Scientist: The target is a bacterial nuclear transport factor 2 family protein: MRESANYIQHSAHIAPGREGLFDLIRTLPDTLRYENQLVVAEGNYVIAHGRFSGNDRPTAWIAADIVRFENGKLAEHWDVLQDEANAAQSVSGLPMFGARFPS

The starting design is an 87-residue minibinder: DKKEILKLVKELIEALERILKTNDDPEVKKAIKTVIDLLKKIIKNPGNRKNFRKLIIAIILSYIDIYKRIKDPEVEKLFEKLFKIII

The two are predicted to dock like this:
């Protein structure tokens, strides 16, 4: 089994290694929800576009999660998180995620 | 190892289907069905590496969604075994 030091974490919110990811999952609020809109792959990279809500914050996060695989295993992770804009905040007039603005 | 992953995936499907039969919350049931459907796709075409990578990420993220809602020790143990193989 590959050691946790080989799983490289770039997120500002997650501790290093495999243990950091497991620790995050264990400490997530009971209200946390995730919705996925798109998952794409190119070579060894996967990008997922989704929404984290119920995250103990006033707004949900719209997320891009980027993952690199190596030798068939998850090797490296980055994320970009942005606070979800409501209709008043949206310059484009379109929601950041899905078909509807958050209420 | 791909063979161990497929074994764990089949065990996960069985465990989640048992929970689905006894859970009465429509939103939790919908989330469980999403995870089951993703797991079944791994079994359906196990040789497609690009599809496999996409499904693994979707499954990890979908597990985050249901982790605390189902609170089942068997499912937690099976997912931890799977994640230790793929991470």
């Amino acid at each position: 089994m590959r050691e946790s030091a080989n799983y490289i974490q770039h997120s500002a919110h997650i501790a290093p290694g495999r243990e950091g990811l497991f620790d995050l999952i264990r400490t997530l609020p009971d209200t946390l929800r995730y919705e996925n809109q798109l998952v794409v792959a190119e070579g060894n990279y996967v990008i997922a576009h989704g929404r984290f809500s119920g995250n103990d914050r006033p707004t949900a996060w719209i997320a891009a999660d980027i993952v690199r695989f190596e030798n068939g295993k998850l090797a490296e992770h980055w994320d970009v998180l942005q606070d979800e804009a409501n209709a008043a905040q949206s310059v484009s007039g379109l929601p950041m995620f899905g078909a509807r603005f958050p209420s | 190892d791909k063979k161990e992953i497929l074994k764990l995936v089949k065990e996960l499907i069985e465990a989640l289907e048992r929970i689905l039969k006894t859970n009465d919350d429509p939103e939790v049931k919908k989330a469980i069905k999403t995870v089951i459907d993703l797991l079944k796709k791994i079994i359906k075409n196990p040789g497609n590496r690009k599809n496999f990578r996409k499904l693994i990420i979707a499954i990890i993220l979908s597990y985050i969604d249901i982790y605390k809602r189902i609170k089942d020790p068997e499912v937690e143990k099976l997912f931890e075994k799977l994640f230790k193989i793929i991470i």

Where do they meet?

Colleague: Binder helix 3 lies across the target's strands, over Y34, V39, V46 and F69, and reaches the helix and loop from I25 to D30. Binder helix 4 and the tail meet target R18, F22 and L74. All structures and binding effects here come from computation, not measurement. Each step is compared with the reference, the best design so far.

Scientist: First come L61→I, D65→Y, R69→M and K84→M. Binder L61 and D65 touch target Y34, R69 touches target R33, and K84 touches target M1, R18 and F22. What's the predicted effect on binding?

Colleague: Strongly negative. No reliable bound arrangement emerges, so contacts cannot tell us which replacement is responsible.

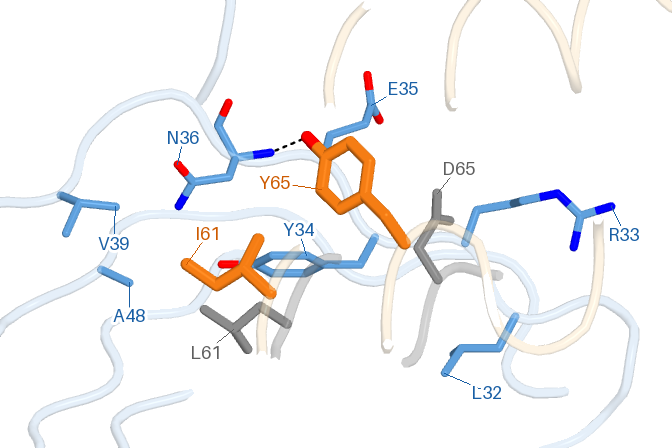
D65→Y and L61→I near target R33, Y34 and N36, with old side chains gray, new ones orange and target residues blue. These views use one predicted model apiece and draw its polar contacts as dashes; only those that persist from model to model count as bonds in the text.

Scientist: Binder K54 rests on target V39, V40 and A41, R69 faces target R33, and E80 grazes target R26. Might K54→V, R69→D and E80→R be expected to bind more poorly?

Colleague: Yes, poorer binding is expected. V54 keeps those contacts and D69 forms a salt bridge with target R33, but R80 brings positive charge near target R26. That repulsion and the loss of hydrogen bonds elsewhere may outweigh the bridge.

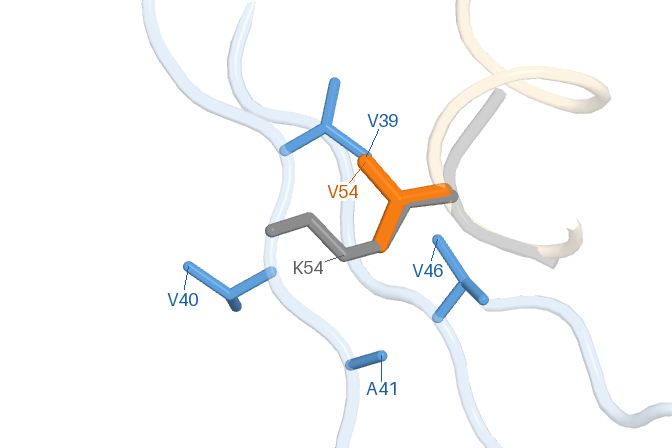
K54→V beside target V39, V40 and A41.

Scientist: Binder D65 touches target R33 and hydrogen-bonds to the backbone of target Y34. Does D65→W alone make the binder stickier?

Colleague: No, it is predicted to be less sticky. Tryptophan touches both residues but loses the hydrogen bond, and binder K68 loses its salt bridge to target D30. This exposed backbone probably prefers a small polar partner.

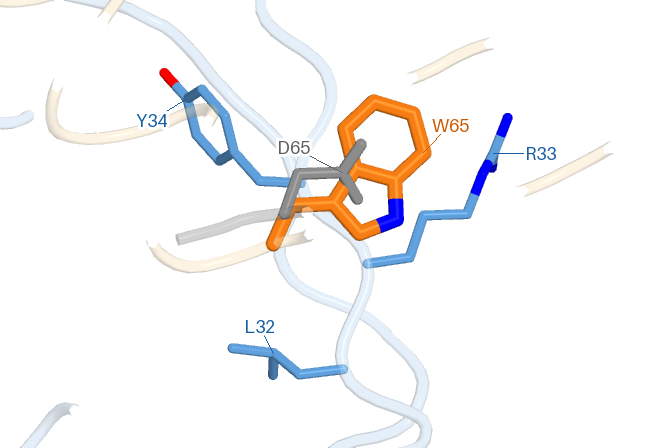
D65→W beside target L32, R33 and Y34.

Scientist: Binder R53 touches target F69 and bonds to the G43 backbone, L61 meets target Y34, and E80 grazes target R26. Is a variant with R53→E, L61→H and E80→Q worse than the reference?

Colleague: Yes, predicted binding is worse. E53 touches target V46 and F69 without the bond, H61 stays on target Y34, and Q80 has no lasting contact. Glutamate and histidine may be too polar for these surfaces.

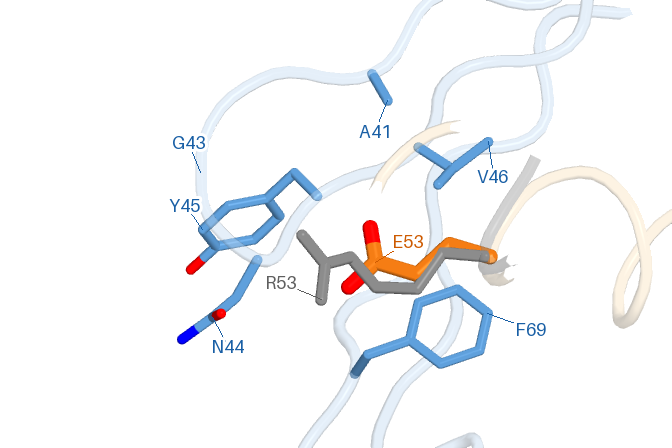
R53→E near target G43, V46 and F69.

Scientist: What would you expect from K10→R, K54→A and F83→I? Binder K10 has no stable contact, K54 covers target V39 to A41, and F83 meets target F22.

Colleague: They are predicted to weaken binding. R10 stays unengaged, A54 reaches only target V39, and I83 still meets target F22. The smaller side chains plausibly bury less surface.

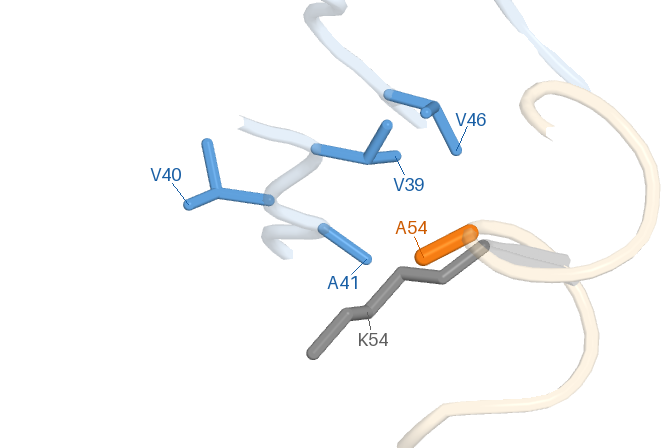
K54→A beside target V39, V40 and A41.

Scientist: Next are R53→M, D65→S and K84→E. The old residues hydrogen-bond to target G43, Y34 and R18, respectively. What's the predicted effect?

Colleague: Positive, and all three enter the reference. M53 lies against target N44, V46 and F69, S65 keeps its backbone bond, and E84 disengages. Methionine probably suits that largely hydrophobic patch, though this step doesn't isolate its contribution.

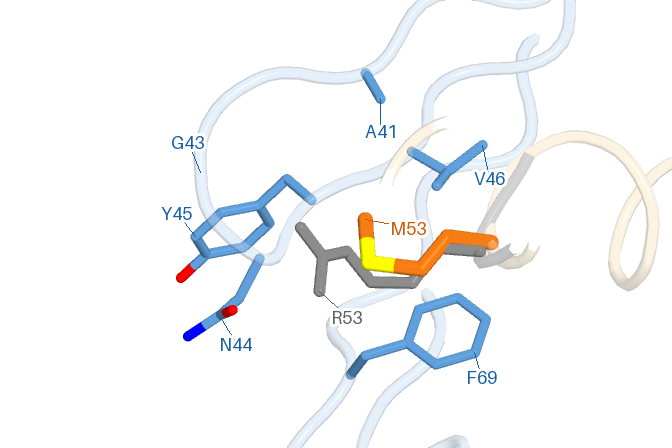
R53→M near target N44, V46 and F69.

Scientist: Binder R69 now bonds to the backbone of target D30 and T31, L61 meets target Y34, and I85 brushes target K73. Might L61→W, R69→W and I85→E be expected to bind more poorly?

Colleague: Yes, that is the prediction. W61 and E85 keep the same partners, while W69 retains only the bond to target D30. Binder I57 leaves target L74, so the bulky rings may disturb the helix's fit.

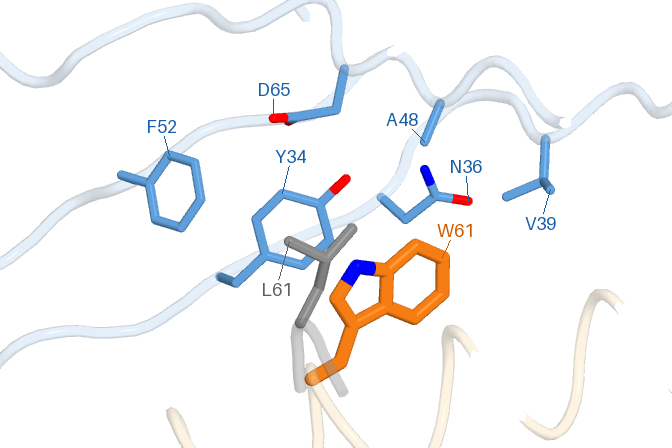
L61→W near target Y34, N36 and F52.

Scientist: Binder E84 has no lasting target contact. Does E84→Q make the design stickier?

Colleague: Yes, stickier in the prediction, so Q84 joins the reference. It only grazes target R18, while binder R49 gains a bond to the backbone of target G43. The contacts don't clearly explain the gain.

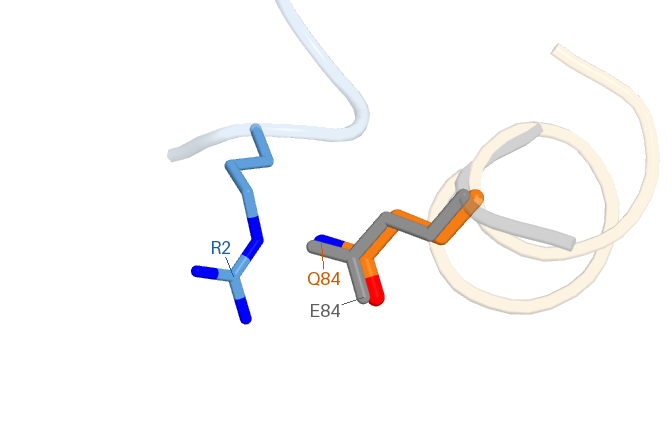
E84→Q with target R2.

Scientist: Binder K50, L61 and R69 touch target A41, Y34 and R33, respectively. Is a variant with K50→Q, L61→E and R69→K worse at binding?

Colleague: Yes, it is predicted to be far worse. Q50 keeps its contact, E61 hardly reaches target Y34, and K69 disengages. Putting a charge where leucine meets an aromatic ring is a likely cost.

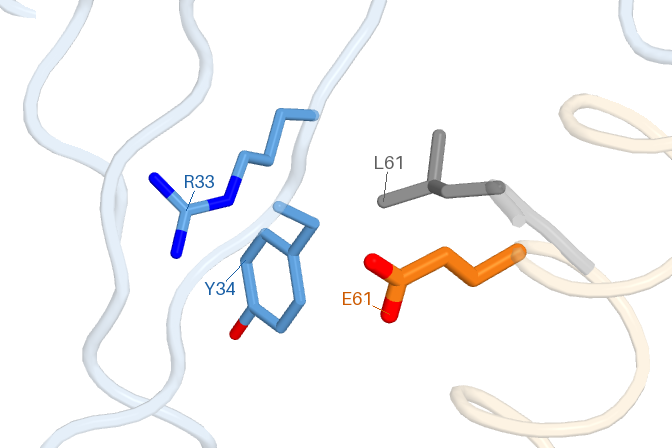
L61→E near target R33 and Y34, with the old binder overlaid on the new pose.

Scientist: What should K54→Y, L61→V and I86→E do? Binder K54 covers target V39 to A41, L61 meets target Y34, and I86 shares a backbone hydrogen bond with target L74.

Colleague: They are expected to weaken binding greatly. Y54 keeps only target V39, V61 still meets target Y34, and E86 touches target K73 without the backbone bond. Loosening both helices at once may explain the large drop.

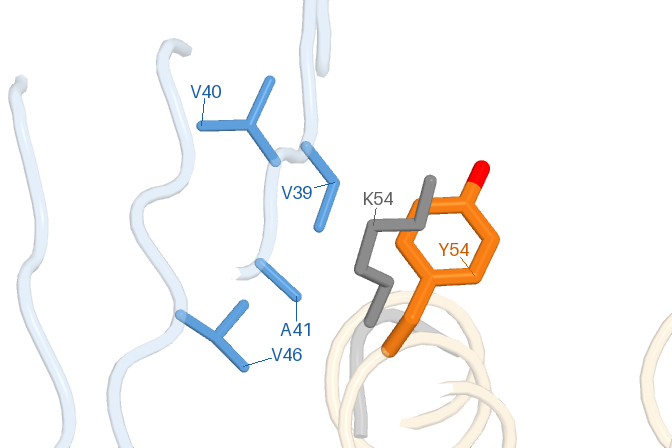
K54→Y beside target V39, V40 and A41.

Scientist: Binder K68 bonds to the backbone of target R26 and L28 and pairs with target D30. K50 and K54 together cover target V39 to A41. What's the computed effect of K50→H, K54→V and K68→W?

Colleague: Negative. H50 gains a bond to the backbone of target G43, but V54 touches only target V39, and W68 lies against target R33 instead. Losing the polar contacts of position 68 probably matters.

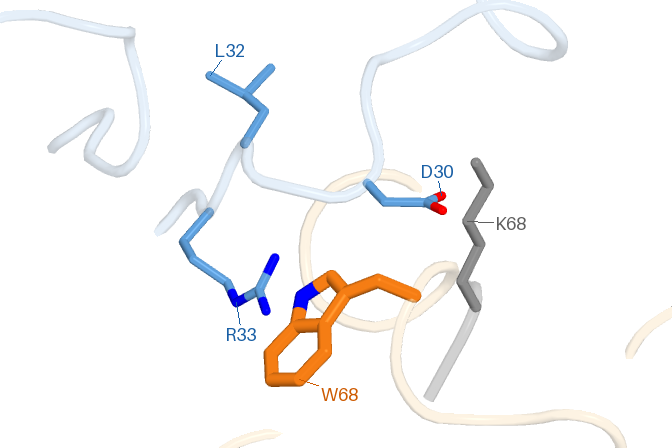
K68→W near target D30, L32 and R33, with the old binder overlaid on the new pose.

Scientist: Binder K50 leans on target A41. Might K50→A alone be expected to bind more poorly?

Colleague: No; predicted binding is similar, and the reference keeps lysine. Alanine scarcely reaches target A41, suggesting that this contact contributes little.

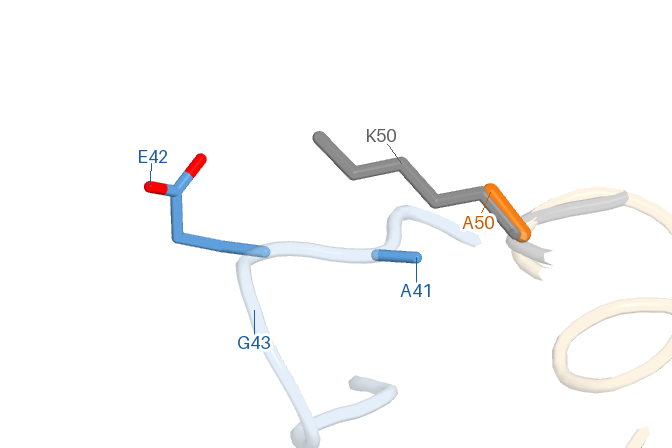
K50→A near target A41, E42 and G43.

Scientist: Binder L61 meets target Y34. I56 grazes target F69 and L74, Q84 grazes target R18, and I85 brushes target K73. Do I56→V, L61→I, Q84→N and I85→M make it stickier?

Colleague: No, it is modelled as far less sticky. Yet V56 packs more firmly, I61 adds target N36, N84 bonds to target R18, and M85 remains peripheral. Binder I57 and I64 lose target L74 and L28, so isoleucine's branching near the backbone may unsettle the fit, though any of the replacements could contribute.

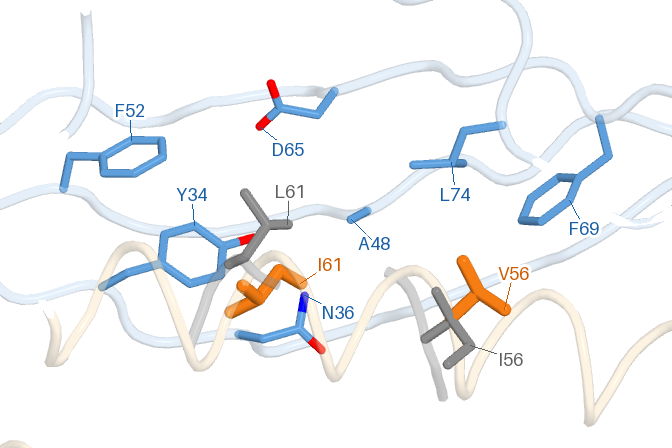
L61→I and I56→V near target Y34, N36, F69 and L74.

Scientist: Now take A58→L, I64→M, K68→N and Q84→E. Binder A58 grazes target V39, I64 touches target L28 and L32, K68 engages target R26, L28 and D30, and Q84 grazes target R18. Is this variant worse?

Colleague: No, it is predicted to bind better, and all four enter the reference. L58 meets target N36 and V39, and M64 reaches target I25, L28 and F52. N68 bonds to the backbone of target I25, R26 and L28, while E84 stays marginal. Fuller packing and backbone bonding plausibly outweigh undoing the earlier gain at 84.

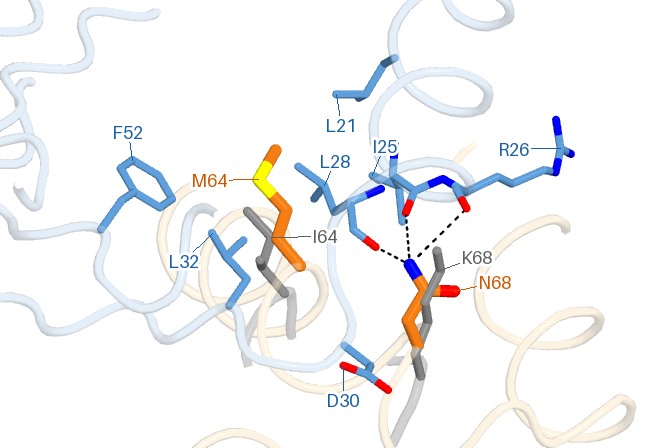
K68→N and I64→M near target I25, R26, L28 and F52.

Scientist: What would you expect from L58→F, L61→M, R69→W and I87→V? Binder L58 touches target N36 and V39, and L61 touches target Y34 and D65. R69 engages target D30 to L32, and I87 meets target Y7, R18 and L74.

Colleague: Predicted binding is much weaker. F58 keeps only target V39, and M61 only target Y34. W69 exchanges backbone bonds for contact with target R33, and V87 trades target L74 for L21 and F22. Binder M64 also loses target I25 and L28, suggesting a poorer fit along the helix.

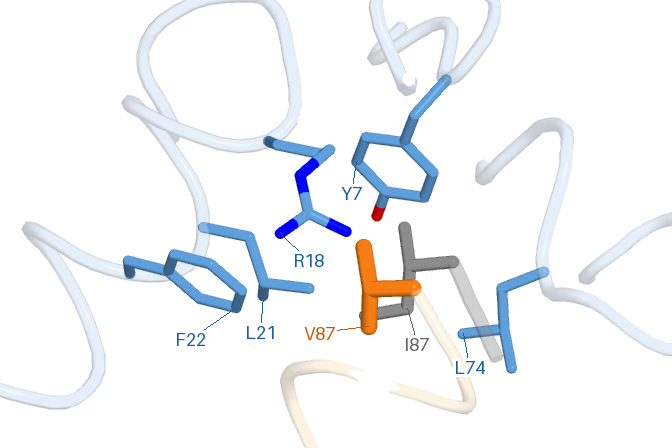
I87→V near target Y7, R18, L21, F22 and L74.

Scientist: Binder K29 has no stable contact, K50 touches target A41, and I86 bonds to target L74. What's the predicted effect of K29→R, K50→L and I86→V?

Colleague: Neutral, so the reference stands. R29 stays unengaged, L50 keeps its contact, and V86 keeps the backbone bond, probably because valine resembles isoleucine.

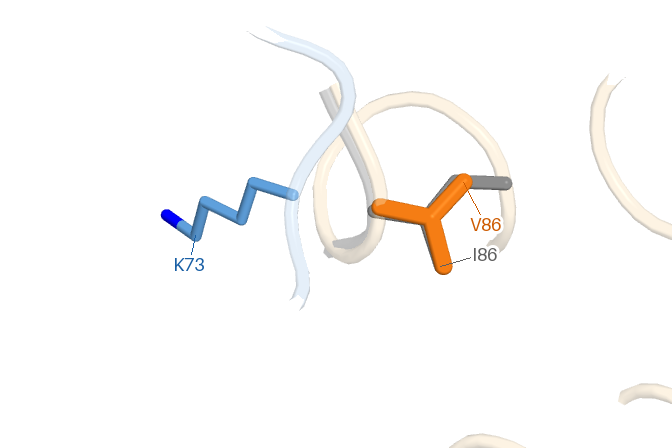
I86→V beside target K73.

Scientist: Which design is best overall?

Colleague: The one carrying R53→M, A58→L, I64→M, D65→S, K68→N and K84→E, predicted to bind far better than the start: DKKEILKLVKELIEALERILKTNDDPEVKKAIKTVIDLLKKIIKNPGNRKNFMKLIILIILSYMSIYNRIKDPEVEKLFEKLFEIII

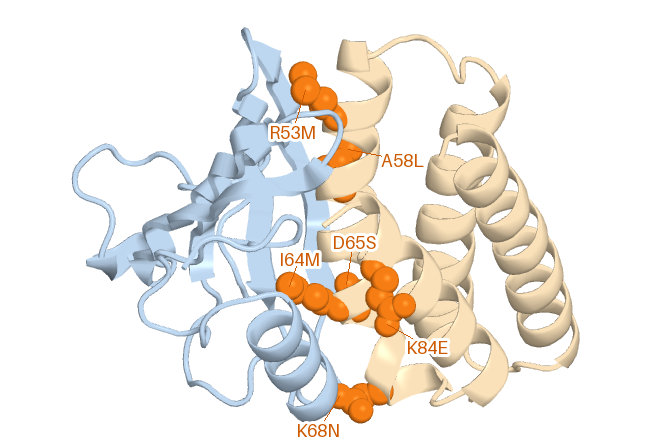
The final complex, with the target pale blue, the binder pale orange and changed side chains as orange spheres.

Scientist: So what does this target want from a binder?

Colleague: The predictions favor nonaromatic hydrophobic side chains along helix 3: M53 on target V46 and F69, I57 on target V67, L58 on target V39, L61 on target Y34, and M64 among target I25, L28 and F52. They also favor hydrogen bonds to the target's backbone, from compact polar S65 and N68, from R69, and from the backbone of isoleucine or valine at 86. Position 50 is tolerant, and glutamine beats glutamate at 84 when compared alone.

They disfavor tryptophan at 65. Every step that replaces L61 or K54, or puts tryptophan at 68 or 69, also fares worse, so those replacements look best avoided, although each comes bundled with others.